Engineer: The target is BtrV, a putative anti-sigma factor antagonist from Bordetella bronchiseptica. Its site is a mostly helical surface, with hydrophobic side chains among charged ones.

The target sequence is: MKLTMDKIDGMLIACLQGVVNSANAEQLEAELAAQVDKGERRVVLDLGRLDYISSAGLRVVLLVAKQLRQVQGELVLCELKPHVREVFEISGFLSIFPVANSREAAAAAFKTALPR

The starting minibinder, 93 residues long, is: SKKEKEEKLKKLAKALLKLFFKVYQGEELTEEEKEELEEALEEADEDFIDVYLEFVAEAAKLRKEKGPVKESKEARKFKKKFVELMKEYLNSN

Structure prediction before any mutation:
Amino acid sequence: MKLTMDKIDGMLIACLQGVVNSANAEQLEAELAAQVDKGERRVVLDLGRLDYISSAGLRVVLLVAKQLRQVQGELVLCELKPHVREVFEISGFLSIFPVANSREAAAAAFKTALPR
Amino acid sequence: SKKEKEEKLKKLAKALLKLFFKVYQGEELTEEEKEELEEALEEADEDFIDVYLEFVAEAAKLRKEKGPVKESKEARKFKKKFVELMKEYLNSN
């Protein structure tokens, strides 16, 4: 698993590559949680290079989204490809998280009020 | 109390199961149903979320192999499995 981060126009773009499973889910959670602790509030999770995600990985996505909500932030998903879309759809995540077609479109997908 | 926790868990599991099967069958949720799903997932504790997501992972594999199921033998098996996992969670409280 590889996680890269860029900050663009007040958004943190987290690009997740490879396989997320029980062996690396805790590291993924710690890295994302640290960014929220540092004050990031508008987070985009780019899934375009994600090959596989287990239930442990899905749990991390939900926990980070809950953490963001506690501080009036928001998580947006983007670049969902067919090989992982099934489990994201069935989890209900595509029904409750904003989804954008690309990281470039992600700014329009956030629903929260403007930062103060 | 254990009895109050069990009743809250049953309500939560029932709501999630209802909404889960709508999504599993390819149905779109209304805005109210999306809010209900989001609220249910927010109220759930981490252990319950683990049970739910393991169930989701199994369901995704089945749907990929066999396509969406409705009132079929497979759908009844999913419902039984979810109930069993929920009972196991309650007993390991």

How do they meet?

Analyst: Binder helix 3 runs across the target's Leu58, Arg59, Leu62, Glu86, Val87 and Ile90. Helix 1 also meets target Ile90, and helix 2 reaches target Lys66, Arg69 and Ile96. All structures and binding effects here are computed and would need confirming by experiment. Each round makes substitutions in the parent, the best binder so far, and is compared with it.

Engineer: What's the effect of Glu38Tyr, Glu42Tyr and Val56Met on binding?

Analyst: Negative, and strongly so in the prediction. Both glutamates form salt bridges with target Arg69 in the parent, while Val56 rests on target Ile90 and Ser91. Losing the charge pairs may hurt, but the variant has no reliable placement to inspect.

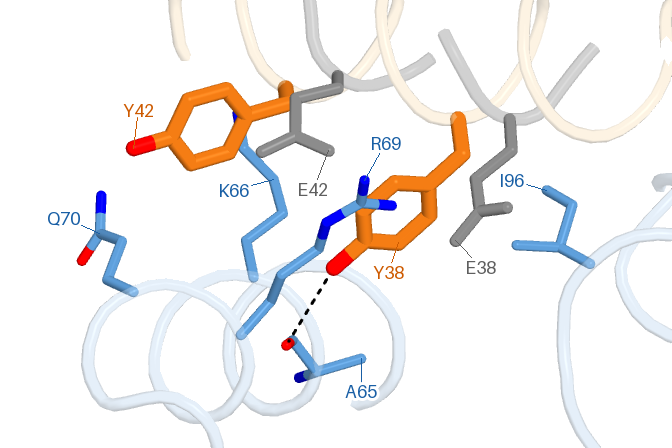
Glu38Tyr and Glu42Tyr near target Lys66, Arg69 and Ile96, with old side chains gray, new ones orange and target residues blue. Only one of the repeated predictions is pictured each time, with dashes for its possible hydrogen bonds; some don't hold up in repeat predictions, and the text doesn't count them.

Engineer: Could you estimate whether Tyr24Phe with Leu53Pro strengthens, weakens or preserves binding?

Analyst: Weakens, by this estimate. Phe24 keeps target Ile90, but position 53 trades target Arg59 for Ser55. The binder shifts, and its Phe20 and Val23 leave target Ile90. Proline lacks a backbone hydrogen-bond donor and may distort helix 3.

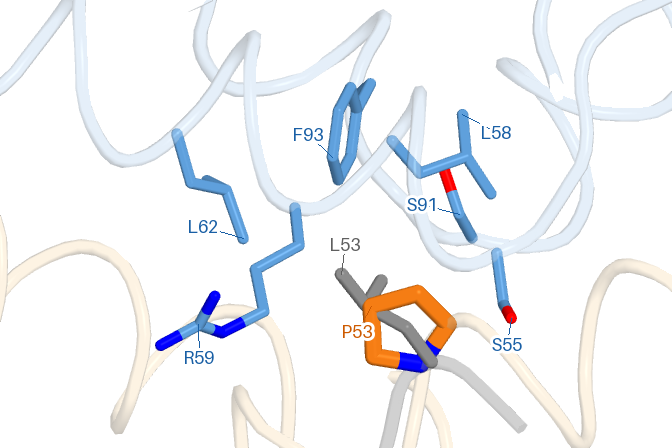
Leu53Pro beside target Ser55, Leu58 and Arg59.

Engineer: Characterise the effect of Leu37Val and Glu54Leu.

Analyst: Unfavourable: predicted binding suffers badly. The parent's Leu37 lies against target Gly92 and Ile96, and its Glu54 grazes target Ser55. Valine is shorter and less suited to a helix, which might matter, but no dependable complex emerges to show it.

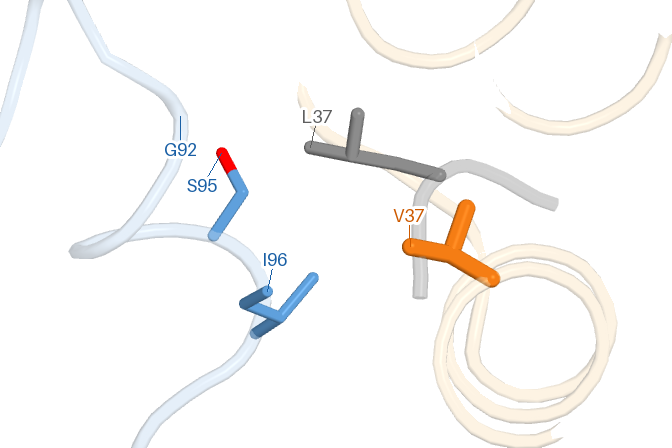
Leu37Val beside target Gly92, Ser95 and Ile96.

Engineer: Do Tyr24Phe, Ala60Glu and Arg63Gln weaken binding?

Analyst: No, predicted binding looks unaffected, and the parent stays. Gln63 gives up salt bridges to target Glu86 and Glu89, and Phe24 loses steady contact. Glu60 and Gln63 both lean on target Ile90. The contacts don't explain why the losses cost so little.

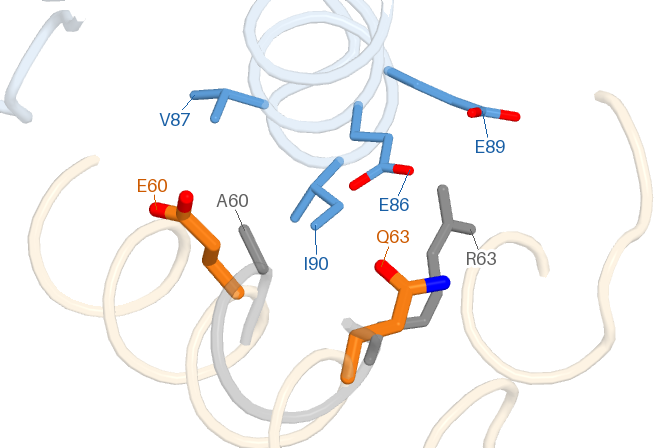
Arg63Gln and Ala60Glu near target Glu86, Glu89 and Ile90.

Engineer: What's the effect of Phe20Trp, Glu46Gln and Ala60Phe?

Analyst: Negative, probably, as modelled. Trp20 adds a hydrogen bond to the backbone of target Ile90, and Phe60 also reaches that residue. However, neutral Gln46 loses the salt bridge to target Arg59 and binder Val23 loses its packing, which may outweigh those gains.

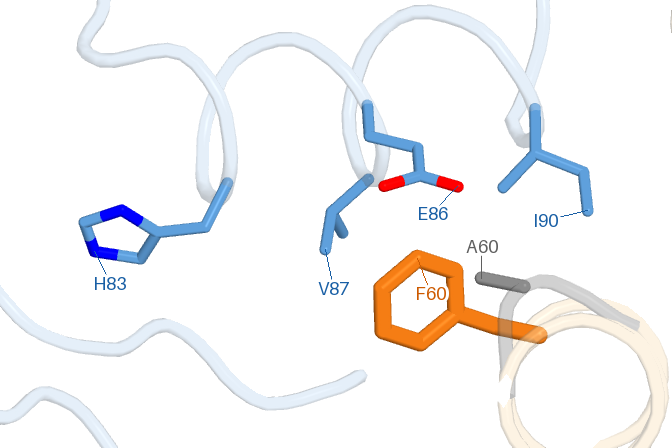
Ala60Phe beside target Glu86, Val87 and Ile90.

Engineer: What's your best estimate for Leu12Ile with Arg63Gln?

Analyst: It weakens binding, by this estimate. Binder Leu12 has no stable target contact, so suspicion falls on removing Arg63's bridges to target Glu86 and Glu89. Yet Arg63Gln is tolerated in the earlier combination, and this variant's placement is too uncertain to settle the cause.

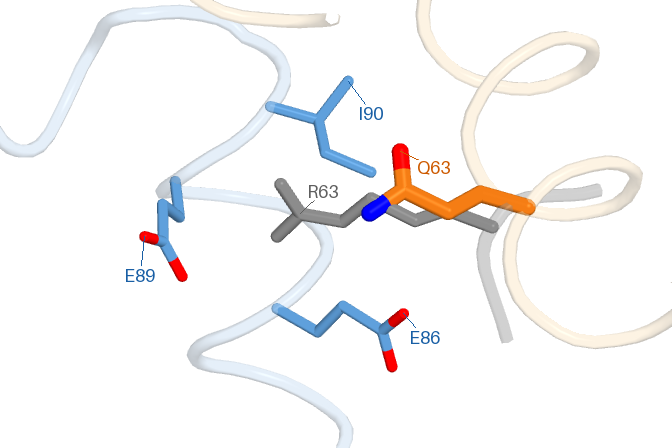
Arg63Gln facing target Glu86, Glu89 and Ile90.

Engineer: How would you characterise Glu54Asp, Ala57Ile and Lys87Glu?

Analyst: Favourable: predicted binding improves, and all three enter the parent. Asp54 turns a glancing contact with target Ser55 into a hydrogen bond. Ile57 covers target Ser54, Ser55 and Val87, a surface alanine hardly reaches. Binder position 87, in helix 4, has no steady contact either way. The helix 3 changes are plausible causes, but neither is isolated.

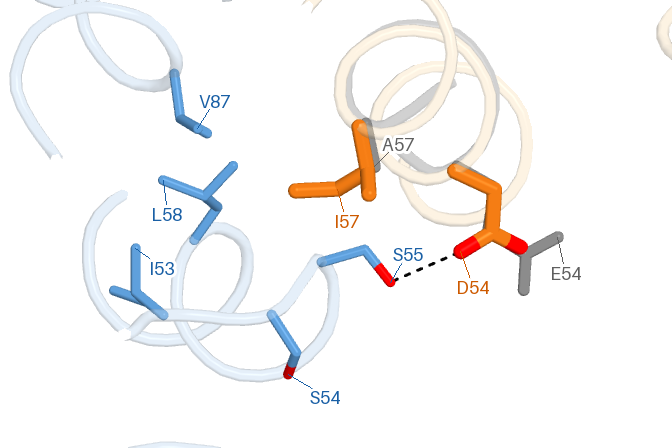
Ala57Ile and Glu54Asp near target Ser54, Ser55 and Val87.

Engineer: Does Leu12Ile with Ile57Ala weaken binding?

Analyst: No, it looks unaffected in the prediction, and the parent keeps Ile57. Position 12 stays off the interface, Ala57 only brushes target Val87, and binder Leu41 regains a backbone hydrogen bond to target Lys66. This suggests that isoleucine's packing alone doesn't account for the previous gain.

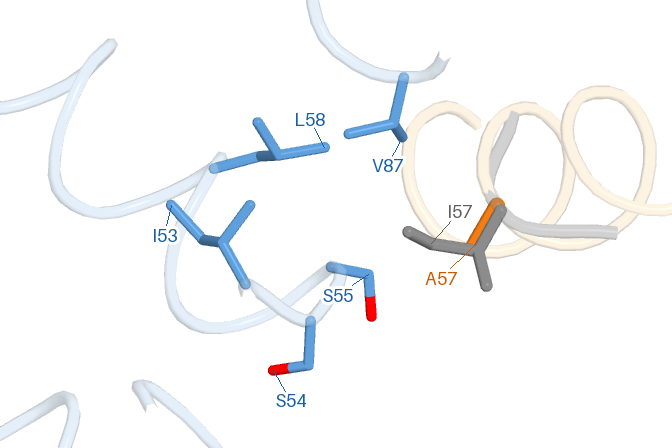
Ile57Ala beside target Ser54, Ser55 and Val87.

Engineer: What's the effect of Glu38Gln, Tyr52His and Ile57Phe, briefly?

Analyst: Strongly negative, as computed. In the parent, Glu38 pairs with target Arg69, Tyr52 hydrogen-bonds to the backbone of target Ser91, and Ile57 lies on target Ser55 and Val87. Lost charge, shorter reach or crowding could each contribute, but there is no trustworthy structure to distinguish them.

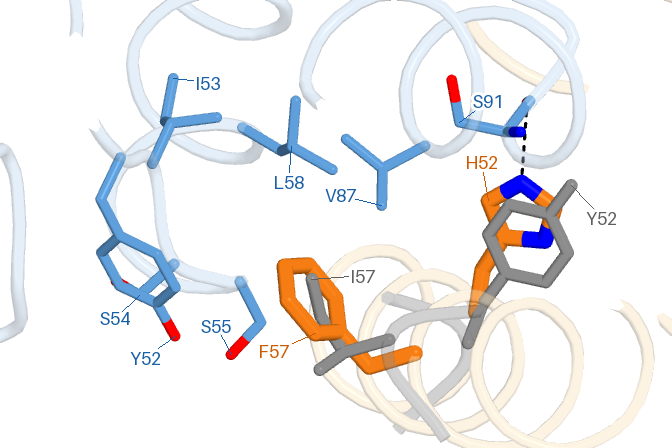
Ile57Phe and Tyr52His near target Ser55, Val87 and Ser91.

Engineer: Would Tyr24Thr with Glu38Gln strengthen, weaken or preserve binding?

Analyst: Weaken it, by this estimate. Small Thr24 scarcely reaches target Ile90, and binder Val23 slips off it too. Gln38 keeps target Ile96 but replaces the salt bridge to target Arg69 with a hydrogen bond. Either the thinner hydrophobic cover or the lost charge could be responsible.

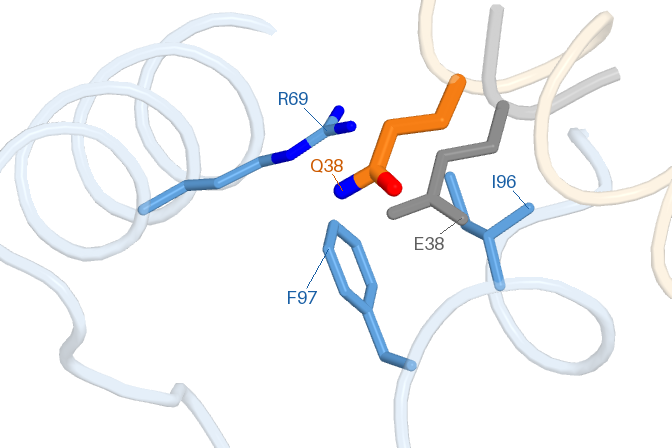
Glu38Gln beside target Arg69, Ile96 and Phe97.

Engineer: Characterise the effect of Val23Leu and Leu53Phe.

Analyst: Favourable: modelled binding improves, and both are carried forward. Phe53 retains target Ser55, Leu58 and Arg59 and adds Leu62 and Phe93, so the larger ring seems to fill this hydrophobic patch more fully. Leu23 holds target Ile90 while exchanging Glu89 for Gly92, though binder Tyr24 loses its packing. The two substitutions may share the credit.

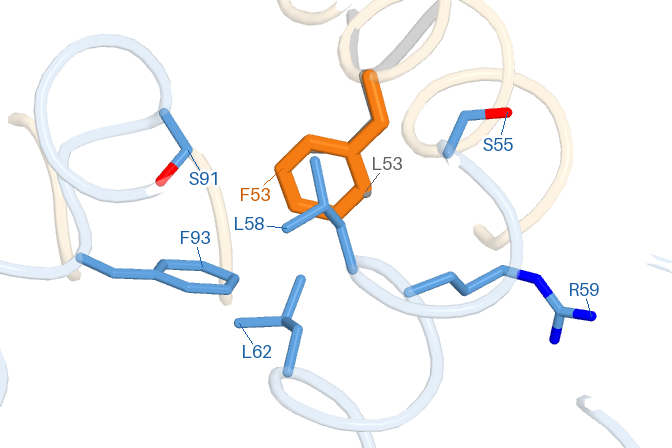
Leu53Phe among target Leu58, Arg59, Leu62 and Phe93.

Engineer: Do Leu37Phe, Asp50Trp and Ala59Tyr weaken binding?

Analyst: Yes, they are predicted to. Phe37 and Tyr59 reach no new partners, while Trp50 lies against target Ala56 and Arg59 without aspartate's salt bridge. Binder Arg63 also loses its bridge to target Glu89. The added bulk apparently fails to repay those charge pairs.

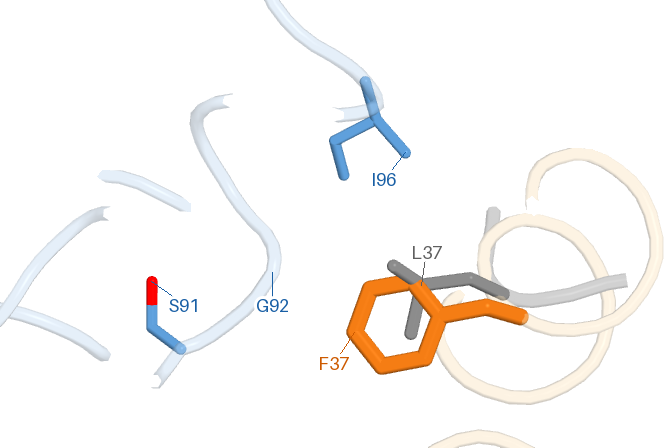
Leu37Phe beside target Ser91, Gly92 and Ile96.

Engineer: What do Glu38Phe and Val56Ile do for binding?

Analyst: Positive, slightly, in the prediction, so both join the parent. Glu38 by now contacts only target Ile96, whereas Phe38 spans target Arg69, Ile96 and Phe97, and binder Glu35 picks up a bridge to that arginine. Ile56 keeps target Ile90 and Ser91. Hydrogen bonds lost from binder Leu41 and Tyr52 may limit the gain.

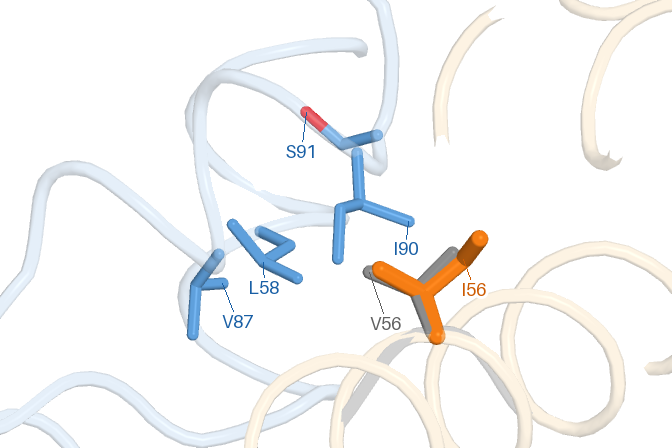
Val56Ile beside target Val87, Ile90 and Ser91.

Engineer: Could you give me your estimate for Glu42Asp, Ile56Val and Val69Pro?

Analyst: Binding is preserved, by this estimate, and the parent stands. Shorter Asp42 bridges to target Lys66 instead of Arg69, Val56 keeps the same partners, and the binder's loop residue 69 stays off the target. Tolerance of valine hints that Phe38 matters more to the preceding gain.

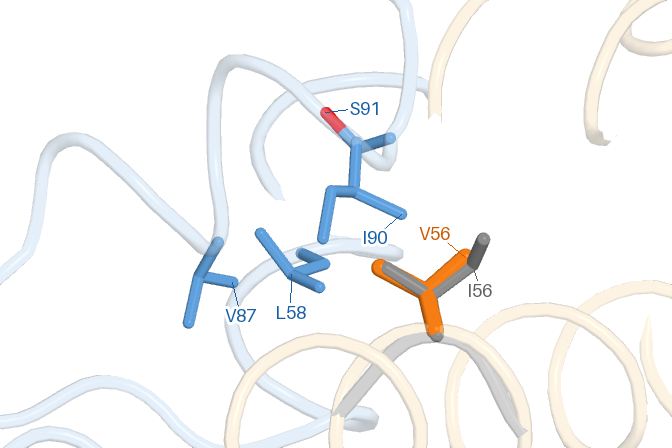
Ile56Val beside target Val87, Ile90 and Ser91.

Engineer: Characterise Glu35Gln, Ile56Thr and Ala59His.

Analyst: Unfavourable: computed binding suffers. Gln35 loses the salt bridge to target Arg69. Thr56 still meets target Ile90 and Ser91 but brings a hydroxyl to a largely nonpolar spot, and either change could be costly. His59, like alanine, merely skims target Ile90.

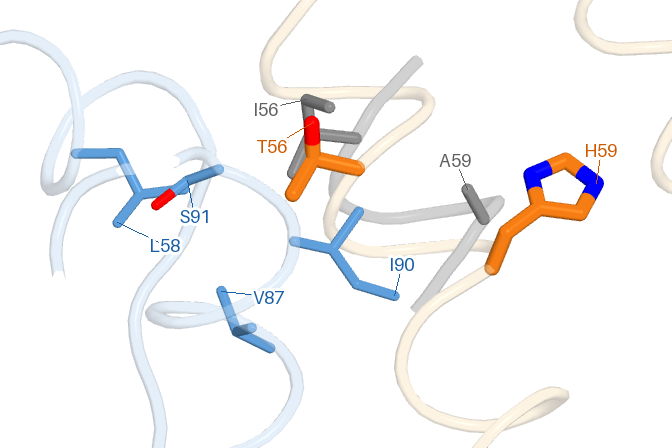
Ile56Thr and Ala59His near target Val87, Ile90 and Ser91.

Engineer: Do Ile49Arg, Ala60Ser and Arg63Lys weaken binding?

Analyst: Yes, greatly, as modelled. Arg49 keeps target Leu62 but puts a positive charge near target Lys66, where repulsion is likely. Ser60 loses target Glu86, and Lys63 bridges to that glutamate while losing target Glu89 and Ile90. The damage may be cumulative.

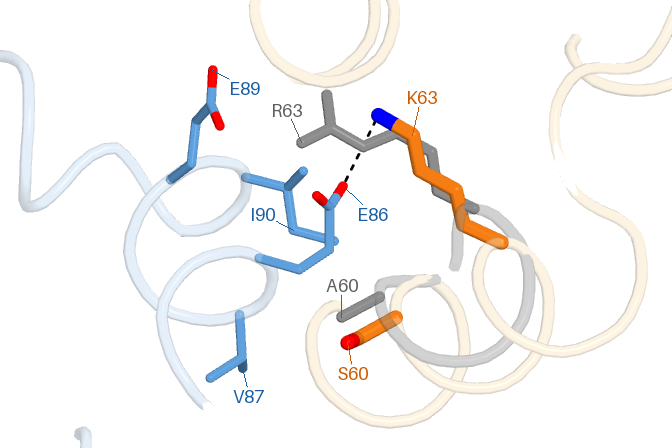
Arg63Lys and Ala60Ser near target Glu86, Val87 and Glu89.

Engineer: What's the effect of Tyr24Met with Arg63Lys?

Analyst: Negative, by prediction. Met24 maintains contact with target Ile90. Lys63 pairs only with target Glu86, whereas arginine's broader charged group also reaches Glu89. That may explain the decline, though binder Glu46 also loses its bridge to target Arg59.

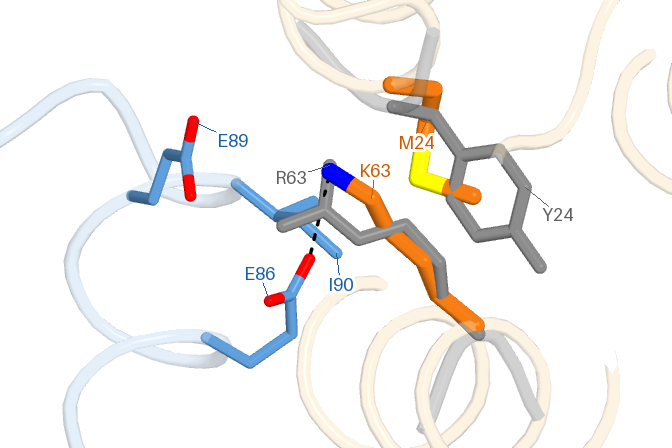
Arg63Lys and Tyr24Met near target Glu86, Glu89 and Ile90.

Engineer: Do you expect Glu46Trp, Ile49Phe and Ile57Ser to strengthen, weaken or preserve binding?

Analyst: Weaken it sharply, by this estimate. Trp46 forfeits the bridge to target Arg59, and Ser57 loses all of isoleucine's packing. Phe49 spreads onto target Ser55, Leu58 and Phe93, which binder Phe53 already covers in the parent, so the rings may compete.

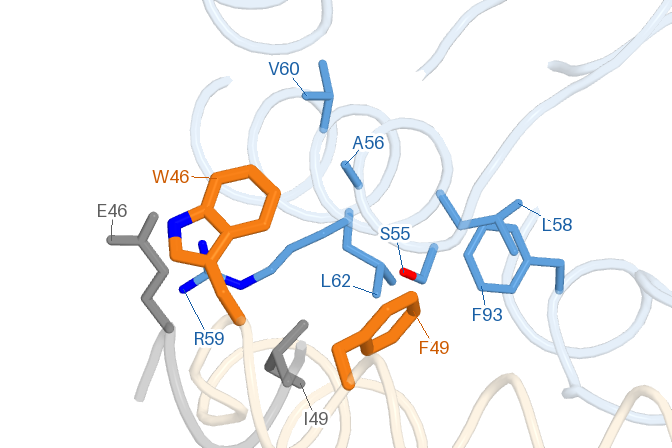
Ile49Phe and Glu46Trp near target Leu58, Arg59, Leu62 and Phe93.

Engineer: Characterise the effect of Glu42Asp and Leu85Lys.

Analyst: Neutral: predicted binding is essentially unaltered, and the parent stays. Asp42 again moves its salt bridge from target Arg69 to Lys66, apparently an even trade. Binder position 85, in helix 4, has no lasting target contact with either side chain.

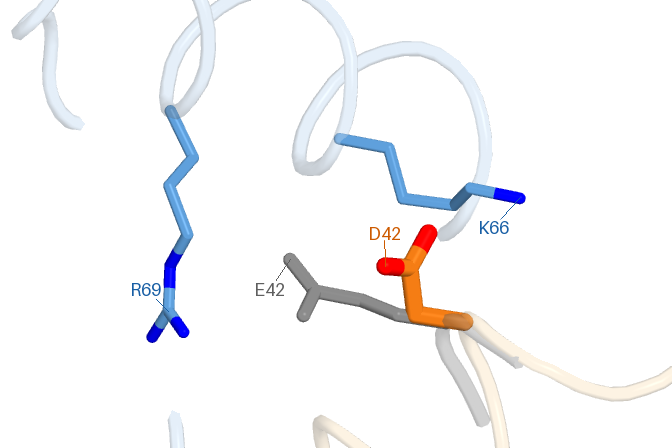
Glu42Asp beside target Lys66 and Arg69.

Engineer: Which design is best overall?

Analyst: The current parent, carrying Val23Leu, Glu38Phe, Leu53Phe, Glu54Asp, Val56Ile, Ala57Ile and Lys87Glu. It is predicted to bind far better than the start, with moderate confidence in its interface.

Its sequence is: SKKEKEEKLKKLAKALLKLFFKLYQGEELTEEEKEELFEALEEADEDFIDVYFDFIIEAAKLRKEKGPVKESKEARKFKKKFVELMEEYLNSN

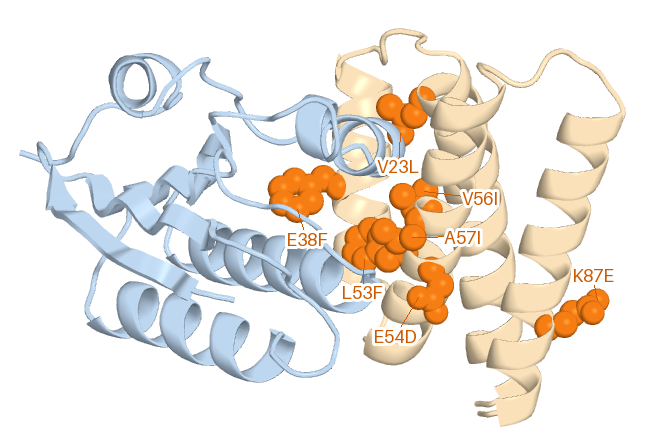
The whole final complex, with the target pale blue, the binder pale orange and side chains that differ from the start as orange spheres.

Engineer: What does this target want from a binder?

Analyst: The predictions favour a hydrophobic centre on helix 3: phenylalanine at 53 against target Leu58, Leu62 and Phe93, with aliphatic side chains at 49, 56 and 57. Valine at 56 and alanine at 57 appear tolerable. Binder Phe20, Leu23 and Tyr24 cover target Ile90, while binder Leu37 and Phe38 cover target Ile96.

Around that centre, they favour complementary polar groups: acids at binder 46 and 50 for target Arg59, acids at 35 and 42 for target Arg69 or Lys66, aspartate at 54 for target Ser55, and arginine at 63 for target Glu86 and Glu89.

Because the substitutions come in groups, the warnings are inferences. The predictions favour avoiding proline within helix 3, positive charge or an aromatic ring at 49, small polar residues at 24, 56 or 57, lysine at 63, and uncharged replacements for the acids facing target Arg59.